Begin with a histidine. It sits on a helix of the target, exposed at the edge of the site, with acidic residues close by and an oily patch beyond them. The target is YhbY, a ribosome assembly RNA-binding protein from Bacillota, and the binder is an antibody Fv with a heavy chain, HC, and a light chain, LC.

Target sequence: MLTGKQRAYLKSMANKMEPVFQIGKNGLTDNFLKQVEDYLEANELVKIKVLKNSLLDASDMAHEIADAIGAEFVQSLGNKFVLYKESKNNKKIQLP

Starting binder, HC then LC: VH: QVQLQQSRAELARPGASVKMSCKASGYTFTNFHIQWVKQRPGQALEWIGYINPSNGKTKNNQKFKDKATLTADKSSSTAYMQLSSLTSDDSAVYYCARLGHLAVYWGQGTTLTVSS VL: DIVLTQSPAILSVTPGDSVSLSCRASQSVDAYLHWYQQRSHESPRLLITYASRLQSGIPSRFSGNGSGTDFTLNINSVETEDFGMYFCQQMDELPLTFGGGTKLEIK

Folding the sequences together gives this model.
Amino acid sequence: MLTGKQRAYLKSMANKMEPVFQIGKNGLTDNFLKQVEDYLEANELVKIKVLKNSLLDASDMAHEIADAIGAEFVQSLGNKFVLYKESKNNKKIQLP
Amino acid sequence: QVQLQQSRAELARPGASVKMSCKASGYTFTNFHIQWVKQRPGQALEWIGYINPSNGKTKNNQKFKDKATLTADKSSSTAYMQLSSLTSDDSAVYYCARLGHLAVYWGQGTTLTVSS
Amino acid sequence: DIVLTQSPAILSVTPGDSVSLSCRASQSVDAYLHWYQQRSHESPRLLITYASRLQSGIPSRFSGNGSGTDFTLNINSVETEDFGMYFCQQMDELPLTFGGGTKLEIK
């Protein structure tokens, strides 16, 4: 569970990032979820873009994915969202 | 655990209105849309619409535009559906469900019987 | 509205048989299709999301495939608890729509 200060810190880092994953026609597959989880283990922070014009906004997907892979929701802006997960073996980010 | 607890069965007269409830627990209520679905006996499911509890915005199936009104109360984590101008065609089981792309969680249903 | 046509309407089988249930959309819904089971007097039970993603707690004898307009739910070696109604739902475009259902019944 992130504090408000920790979330604000992560948001500031994420503003500089480009999306590394995109959600499109194939939707949210188990392979996609595994790829995101592996990326978070290596990098701790990920930005994802939602390409498909969805019935539900990117925030809904972000919360669903965070729950499914044990990540933390950081922010959702437009068709992009950011997740955080502390790495077991590759800790990079010092939270305030 | 995600749970949606719906209000009890309703018996109503034609022309009346009824308001059903759907109380959510086990998750953050404002993070997910709540949909409502109608099922007449022995028939397929019909999508009524959904509500975003964070801002109260709704999208309704045009078929139900003048029939169903969807609301949500953040403080009680409860979604509501009001059905107006009831007829016998409104006799059905009504479900609420937390809508999602990875998972959908359903309430137990509320039976409405409209009879003279 | 996107019309989902399920076939057959009724499928009579013996436990142990393997079956395939069809759902066809009137226009492409990409992979945005869910499958549900509904037993008598129960709420729908989610089986599959995104055409092929099996839900936690659903037996592995259930599987789904397809994309675009043609989708299939497969049940390998039907068990007695599998009898009931099966519905597809498209998640691509509002209004959300359901198929008319396939009743899986004992032969």
């Amino acid at each position: 569970m992130l504090t408000g200060k920790q979330r604000a810190y992560l948001k500031s880092m994420a503003n500089k990032m480009e999306p590394v994953f995109q959600i499109g026609k194939n939707g949210l597959t188990d392979n996609f979820l595994k790829q995101v989880e592996d990326y978070l283990e290596a990098n701790e922070l990920v930005k994802i873009k939602v390409l498909k014009n969805s019935l539900l906004d990117a925030s809904d997907m972000a919360h669903e994915i965070a729950d499914a892979i044990g990540a933390e929701f950081v922010q959702s802006l437009g068709n992009k969202f950011v997740l955080y997960k502390e790495s077991k073996n590759n800790k990079k980010i010092q939270l305030p | 655990q995600v749970q949606l607890q719906q209000s009890r069965a309703e018996l109503a007269r034609p022309g009346a209105s009824v308001k059903m409830s759907c109380k959510a627990s086990g998750y953050t209520f404002t993070n997910f849309h709540i949909q409502w679905v109608k099922q007449r006996p022995g028939q397929a499911l019909e999508w009524i619409g959904y509500i975003n509890p964070s801002n109260g915005k709704t999208k309704n199936n045009q078929k139900f535009k003048d029939k169903a009104t969807l609301t949500a109360d953040k403080s009680s984590s409860t979604a509501y559906m009001q059905l107006s101008s009831l007829t016998s065609d409104d006799s059905a089981v009504y479900y609420c469900a937390r809508l999602g792309h990875l998972a959908v969680y359903w309430g137990q249903g509320t039976t409405l019987t409209v009879s003279s | 509205d996107i019309v989902l046509t399920q076939s057959p309407a009724i499928l009579s089988v013996t436990p142990g048989d393997s079956v395939s249930l069809s759902c066809r959309a009137s226009q492409s819904v990409d992979a945005y299709l869910h499958w549900y089971q509904q037993r008598s007097h129960e709420s729908p039970r989610l089986l599959i999301t995104y055409a092929s993603r099996l839900q936690s707690g659903i037996p592995s004898r259930f599987s789904g495939n397809g994309s675009g307009t043609d989708f299939t739910l497969n049940i390998n070696s039907v068990e007695t608890e599998d009898f009931g109604m099966y519905f597809c739902q498209q998640m691509d475009e509002l209004p959300l729509t359901f198929g008319g259902g396939t009743k899986l019944e004992i032969k």

Numbers run sequentially along each chain, not by an antibody scheme. Every structure and every verdict on binding here is computed; none is measured.

The histidine is target His63. In the starting model, HC Asn31 and Phe32 lie against it. HC His33 hydrogen-bonds to target Asp60, while HC Leu102 covers target Leu28, Glu64 and Ile65. On the other side, LC Asp30 and Asp92 form salt bridges with target Lys52, and LC Tyr32 reaches the loop around target Gly24. This design is our first reference.

The first variant carries four replacements: HC asparagine 31 to histidine, HC lysine 57 to glutamate, LC tyrosine 50 to alanine and LC glutamate 93 to valine. It is a better predicted binder, and all four carry forward. In CDR-H1, His31 keeps Asn31's contact with target His63 and adds a hydrogen bond. In CDR-L2, Ala50 gives up most of Tyr50's contact with target Gly27 and Leu28. Neither HC Glu57 nor LC Val93 has a steady contact. The new hydrogen bond may help, but four edits arrive together and none can be credited alone.

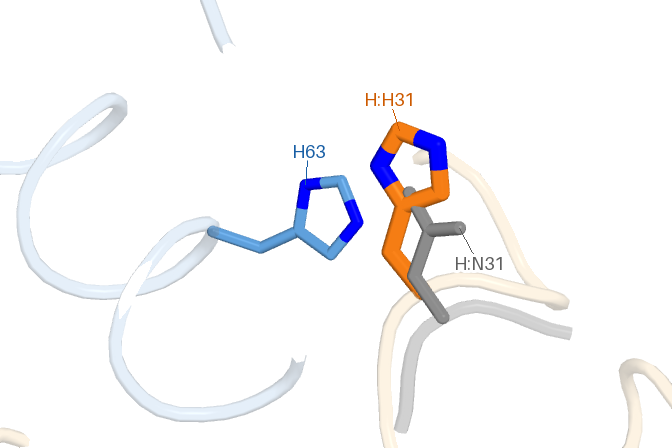
HC asparagine 31 to histidine beside target His63, with the old side chain gray, the new one orange and the target residue blue. Here and below, any dashes link polar atoms that lie close in one sampled model; the description keeps to bonds found in a majority of the models.

Next comes a single replacement in CDR-H3, HC histidine 101 to glutamine. The variant comes out ahead in the prediction, so Gln101 joins the reference. His101 touches target Leu28 and Met61; Gln101 keeps Leu28 and loses Met61. The hydrogen bond from this residue's backbone to target Glu64 survives. The contacts do not explain the gain.

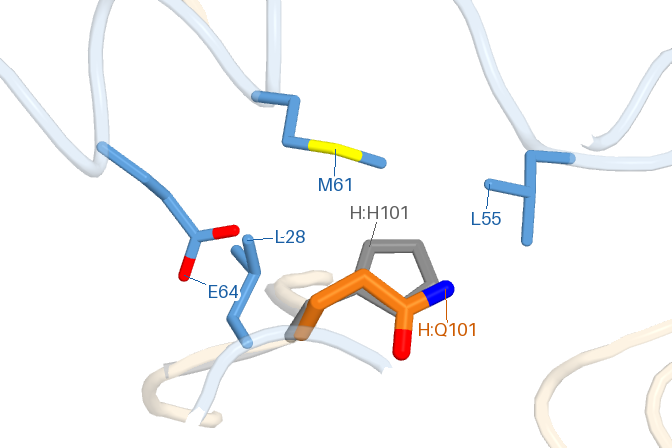
HC histidine 101 to glutamine, drawn with target Leu28, Leu55, Met61 and Glu64.

Now four together: HC histidine 31 to aspartate, HC leucine 102 to phenylalanine, LC aspartate 30 to threonine and LC aspartate 92 to arginine. This variant is predicted to bind much worse, and the reference stays. Asp31 still touches target His63, and Phe102 still covers the oily patch, though its backbone hydrogen bond to target Glu64 is gone. Thr30 keeps target Lys25 but loses the salt bridge with Lys52. Arg92 swaps a negative charge for a positive one near target Lys25 and Lys52, where repulsion is a likely cost. The edits' shares cannot be separated.

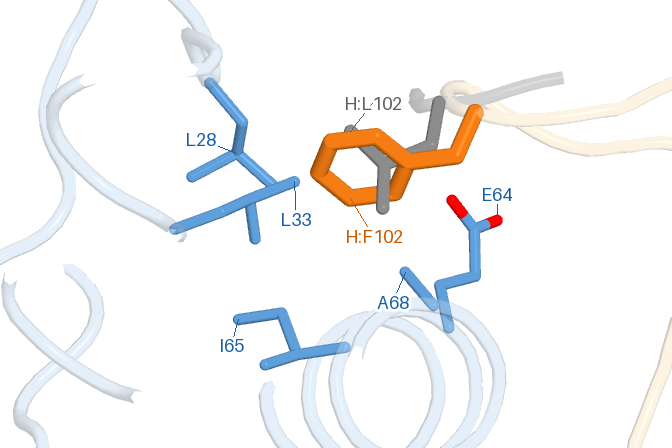
HC leucine 102 to phenylalanine, drawn with target Leu28, Leu33, Glu64, Ile65 and Ala68.

HC histidine 31 to methionine is paired with LC leucine 94 to tryptophan. The pair is predicted to be very harmful, and neither is kept. His31 had both touched and hydrogen-bonded target His63; LC Leu94, in CDR-L3, had no steady contact in the reference. The model finds no dependable placement for the variant, so there are no new contacts to read. Methionine lacks histidine's polar ring, which may matter, but tryptophan's bulk is an equally open suspect.

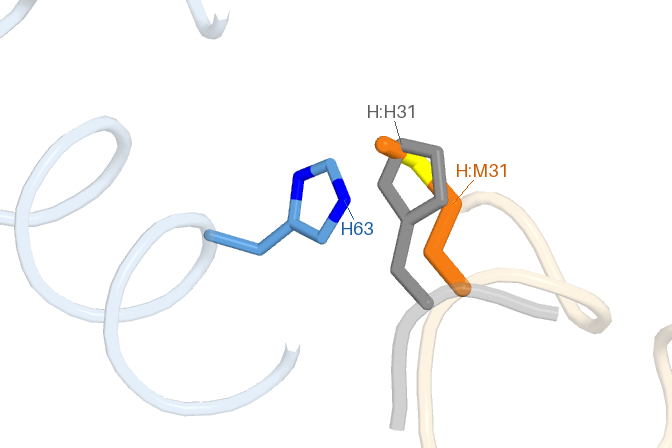
HC histidine 31 to methionine near target His63, with the variant laid onto the earlier design's pose.

Consider HC leucine 99 to serine with LC tyrosine 32 to threonine. The variant is a poorer predicted binder, and the reference is unchanged. Leu99, in CDR-H3, had touched target Leu56; Ser99 touches nothing steadily. Tyr32, in CDR-L1, had hydrogen-bonded to the backbone of target Gly24 and lain against Gly24, Gly27 and Lys52. Thr32 loses all of that, probably because it is too small to reach. Neighboring LC Ala31 also loses its contacts with target Lys25 and Asn26.

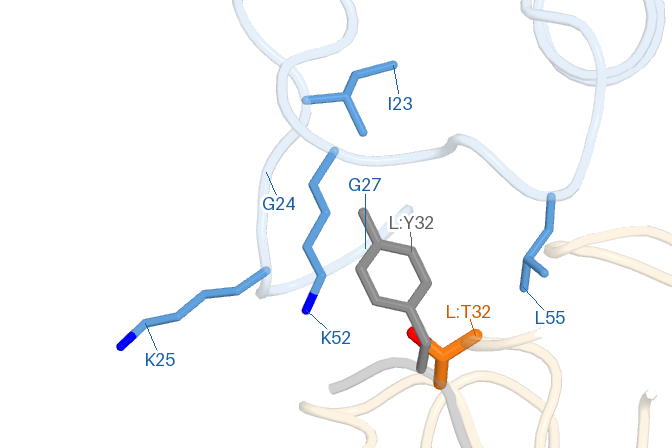
LC tyrosine 32 to threonine, drawn with target Ile23, Gly24, Lys25, Gly27, Lys52 and Leu55.

Here are four aromatic replacements: HC histidine 31 to phenylalanine, and on LC, aspartate 30 to phenylalanine, tyrosine 32 to phenylalanine and aspartate 92 to tyrosine. Together they fall far behind in the prediction, and none is retained. Phe31 still touches target His63, Phe30 still touches Lys25, and Tyr92 touches Ser54. However, both aspartates' salt bridges with target Lys52 disappear, as do HC His33's hydrogen bonds to Asp60. HC Arg98 gains a salt bridge with target Asp67. LC Phe32 has no hydroxyl, a plausible reason why the hydrogen bond to Gly24 is lost, but the blame is shared four ways.

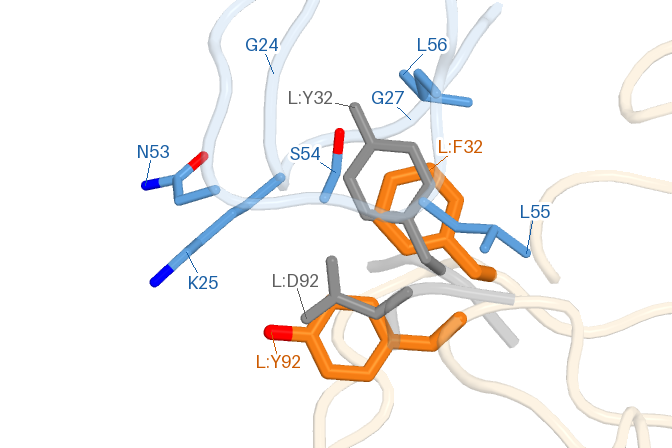
LC tyrosine 32 to phenylalanine and aspartate 92 to tyrosine, drawn with target Gly24, Lys25, Gly27, Asn53, Ser54, Leu55 and Leu56.

Return to CDR-H3 for HC leucine 102 to glutamate, tested with LC aspartate 92 to tyrosine. Much weaker binding is predicted, and the reference holds. The binder now sits differently on the target. Leu102 had covered target Leu28, Leu33, Glu64 and Ile65; Glu102 instead meets His63, with a hydrogen bond. LC Tyr92 moves to target Thr3, Gly4 and Lys5. A charged side chain probably suits the oily patch badly, though the second edit may contribute.

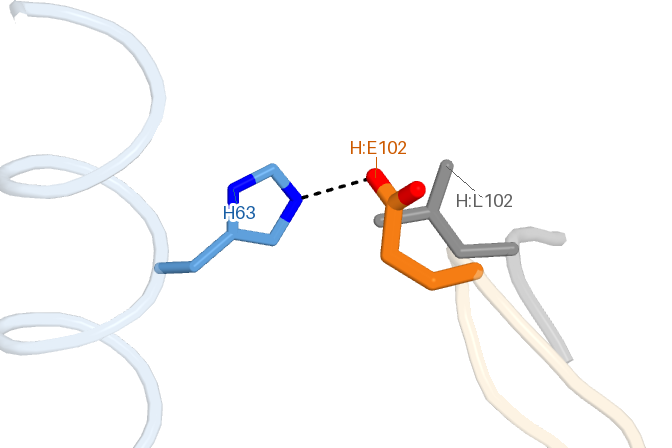
HC leucine 102 to glutamate near target His63, with the old binder laid onto the new pose.

HC histidine 31 to tyrosine comes with LC valine 93 to leucine. This variant is a far poorer predicted binder, so both residues revert. Again the pose is different: Tyr31 leaves target His63 for Ile69 and Gly70, while Leu93, in CDR-L3, meets target Lys5. The contacts show a relocated binder, but not which replacement moves it.

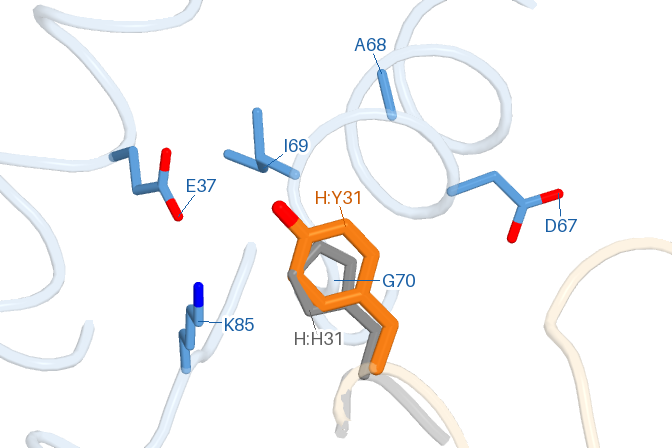
HC histidine 31 to tyrosine, drawn with target Glu37, Asp67, Ala68, Ile69, Gly70 and Lys85, with the old binder laid onto the new pose.

LC valine 93 to tyrosine is tested alone. It is predicted to be harmful, and Val93 stays in the reference. Val93 only grazes target Ser54; Tyr93 has no steady contact at all, in a changed pose. Tyrosine's much greater bulk may not fit the original arrangement.

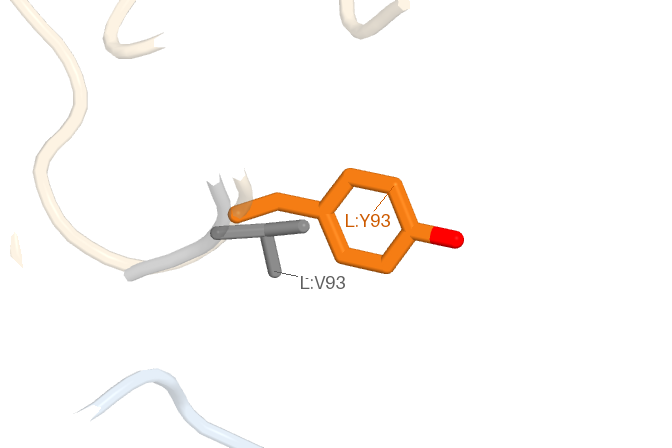
LC valine 93 to tyrosine, with the old binder laid onto the new pose and no target residue close enough to be drawn.

Another single replacement is HC leucine 102 to glutamine. Predicted binding is much worse, and Leu102 remains. The pose changes, and Gln102 touches target His63 instead of Leu28, Leu33, Glu64 and Ile65. Its backbone hydrogen bond to Glu64 goes too. With no other edit to share the blame, the likely reason is that a polar side chain replaces an oily one at an oily patch.

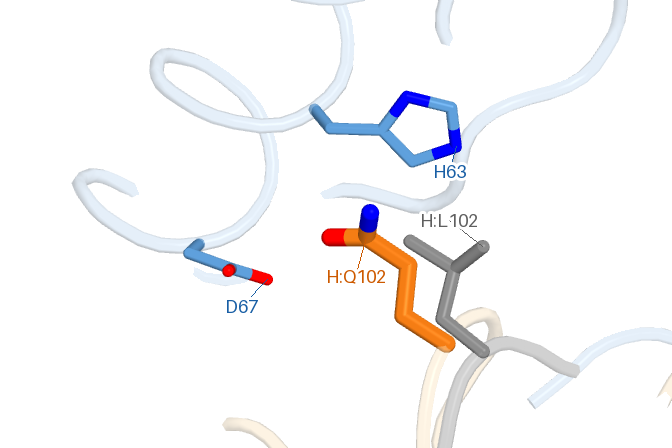
HC leucine 102 to glutamine, drawn with target His63 and Asp67, with the old binder laid onto the new pose.

HC leucine 99 to tryptophan is also made alone. The prediction puts it far behind, and Leu99 stays. Its contact with target Leu56 is replaced by a glancing one with Met1 as the pose shifts. HC His31 loses its hydrogen bond to target His63, and LC Arg53 loses its touch on Thr29 and Asp30. Tryptophan is probably too large for this position.

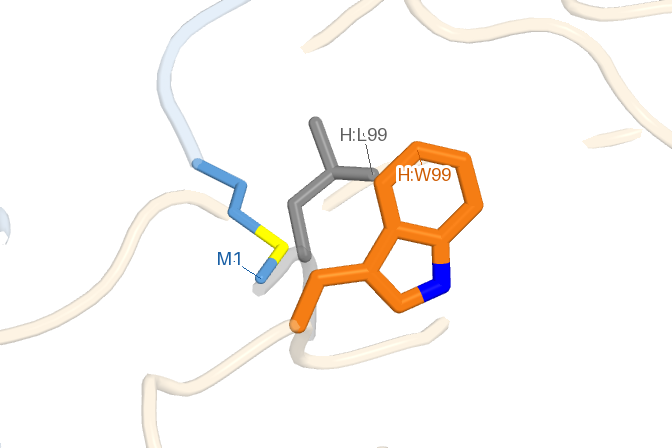
HC leucine 99 to tryptophan near target Met1, with the old binder laid onto the new pose.

HC histidine 31 to methionine appears again, now with HC leucine 102 to tyrosine. The pair is a much poorer predicted binder and goes no further. The model gives no reliable placement, so the fate of His31's contacts with target His63, and of Leu102's with the oily patch, cannot be read. Tyrosine does bring a polar hydroxyl and extra size to position 102, a possible but unproven cost.

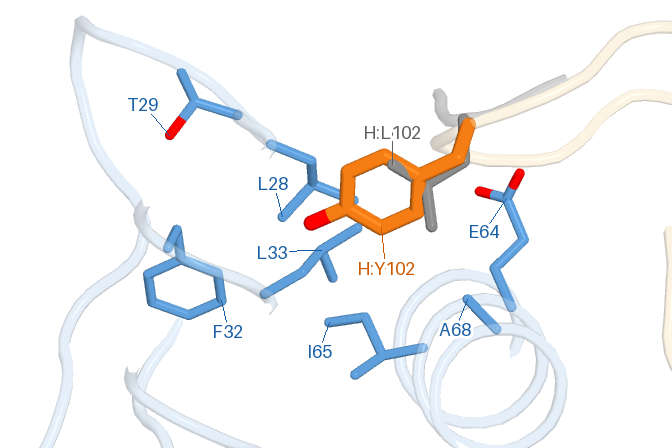
HC leucine 102 to tyrosine, drawn with target Leu28, Thr29, Phe32, Leu33, Glu64, Ile65 and Ala68, with the variant laid onto the earlier design's pose.

Four HC replacements follow: histidine 31 to asparagine, histidine 33 to tyrosine, glycine 100 to lysine and leucine 102 to isoleucine. They are predicted to be strongly harmful together, and the reference stands. Before the change, His33 hydrogen-bonds to target Asp60, and Gly100 grazes Glu64. Afterwards there is no trustworthy pose to compare. Isoleucine is as oily as leucine, so polarity cannot be the objection at 102, and the contacts leave the result unexplained.

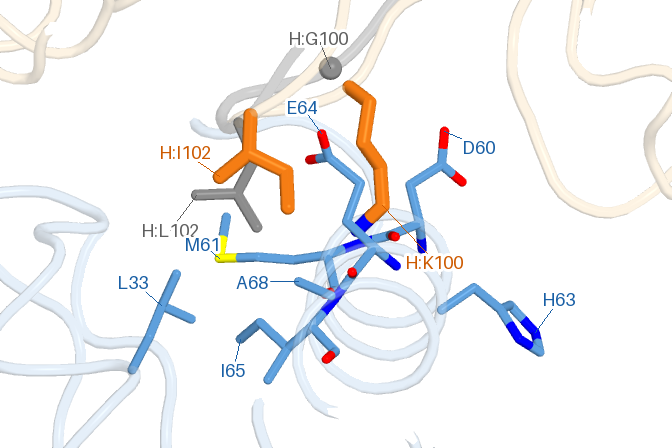
HC leucine 102 to isoleucine and glycine 100 to lysine, drawn with target Leu33, Asp60, Met61, His63, Glu64, Ile65 and Ala68, with the variant laid onto the earlier design's pose.

On the light chain, tyrosine 32 to methionine stands alone. It is a poorer predicted binder, and Tyr32 is kept. Met32 still touches target Gly27 but loses Gly24 and Lys52, along with the hydrogen bond to Gly24's backbone. Methionine has no hydroxyl to make that bond, which is the likely weakness.

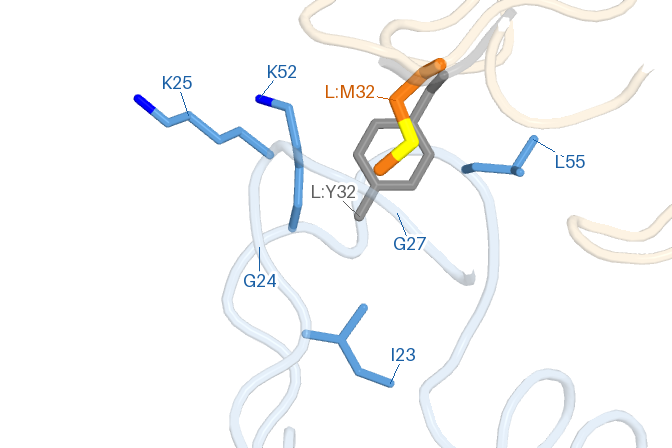
LC tyrosine 32 to methionine, drawn with target Ile23, Gly24, Lys25, Gly27, Lys52 and Leu55.

One position earlier, LC alanine 31 to leucine is made by itself. It comes out behind in the prediction, so alanine remains. Leu31 keeps contact with target Asn26, but the backbone-to-backbone hydrogen bond with Lys25 is lost, and LC Arg53 no longer touches Thr29. The larger side chain probably disturbs a close approach that alanine allows.

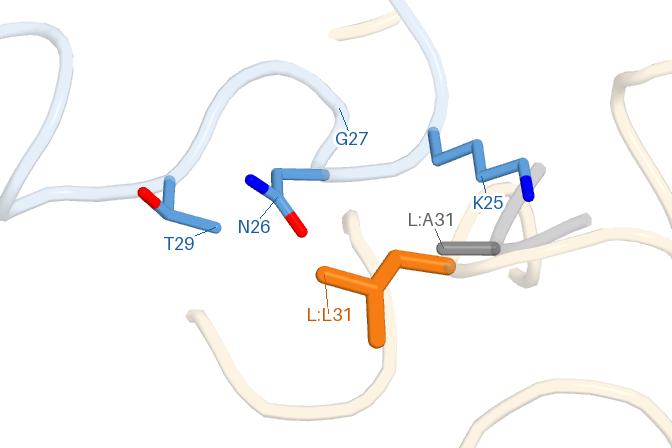
LC alanine 31 to leucine, drawn with target Lys25, Asn26, Gly27 and Thr29.

HC histidine 31 to lysine is combined with LC tyrosine 32 to histidine. The variant is predicted to bind much worse, and neither edit is adopted. Lys31 still touches target His63, without the hydrogen bond. LC His32 only grazes Gly24, Lys25 and Gly27, perhaps because it is shorter than tyrosine. Backbone hydrogen bonds from HC His33 to target Asp60 and from HC Ala103 to Glu64 also vanish, and the two edits cannot be untangled.

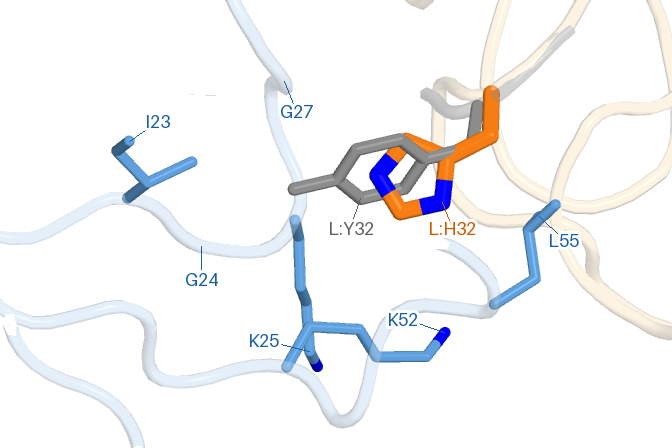
LC tyrosine 32 to histidine, drawn with target Ile23, Gly24, Lys25, Gly27, Lys52 and Leu55.

Then HC tyrosine 50 to asparagine, in CDR-H2, with LC aspartate 92 to leucine, in CDR-L3. This variant is predicted to bind better, and both replacements enter the reference. Tyr50 had only grazed target Leu56, and Asn50 has no steady contact. Asp92 gives up its salt bridge with target Lys52 and hydrogen bonds to Ser54; Leu92 touches Asn53 instead. HC Phe32 gains target Asp60 and HC His33 gains Asp57, while HC Leu99 loses Leu56. The contacts do not settle why the exchange pays, or which edit matters.

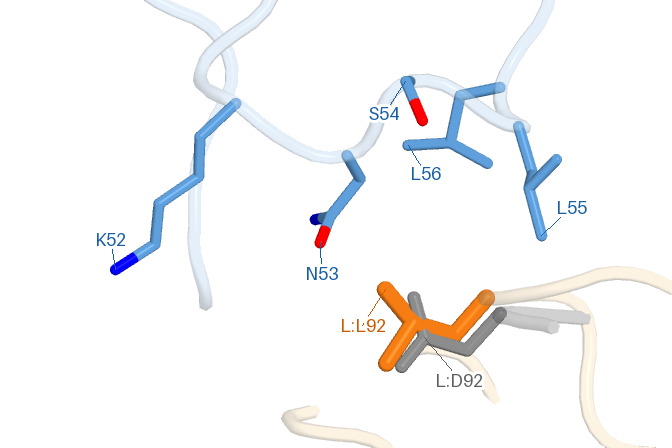
LC aspartate 92 to leucine, drawn with target Lys52, Asn53, Ser54, Leu55 and Leu56.

That last variant is the best design overall, and a far better predicted binder than the start. It carries HC His31, Asn50, Glu57 and Gln101, and LC Ala50, Leu92 and Val93.

Final binder, HC then LC: VH: QVQLQQSRAELARPGASVKMSCKASGYTFTHFHIQWVKQRPGQALEWIGNINPSNGETKNNQKFKDKATLTADKSSSTAYMQLSSLTSDDSAVYYCARLGQLAVYWGQGTTLTVSS VL: DIVLTQSPAILSVTPGDSVSLSCRASQSVDAYLHWYQQRSHESPRLLITAASRLQSGIPSRFSGNGSGTDFTLNINSVETEDFGMYFCQQMLVLPLTFGGGTKLEIK

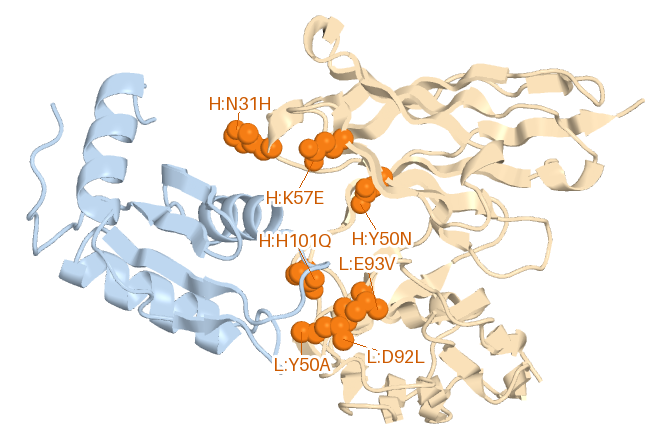
The whole final complex, with the target pale blue, the binder pale orange, and the side chains that differ from the start shown as orange spheres.

So what does this target want? The predictions favor an oily side chain at HC 102, with leucine the best seen, against target Leu28, Leu33 and Ile65. Glutamine alone is very harmful there, so avoid polarity; the other substitutes were tested only in company. At LC 32 they favor tyrosine, which combines an aromatic ring with a hydroxyl that can bond to Gly24's backbone. All four substitutes come out behind, methionine on its own. LC 31 favors something small, close to target Lys25.

Beside target His63, histidine at HC 31 is the best choice so far, but every test there is mixed with other edits. Contact with His63 is not enough, since aspartate, phenylalanine and lysine keep it in variants that do worse. HC His33 and Phe32 are worth keeping against Asp60 and its neighbors, though that rests mainly on the final model.

Avoid tryptophan at HC 99 and tyrosine at LC 93; both are predicted to be harmful alone. Finally, do not assume that every salt bridge must be saved: LC Asp92 gives one up in the best design, with a partner edit that keeps the lesson tentative.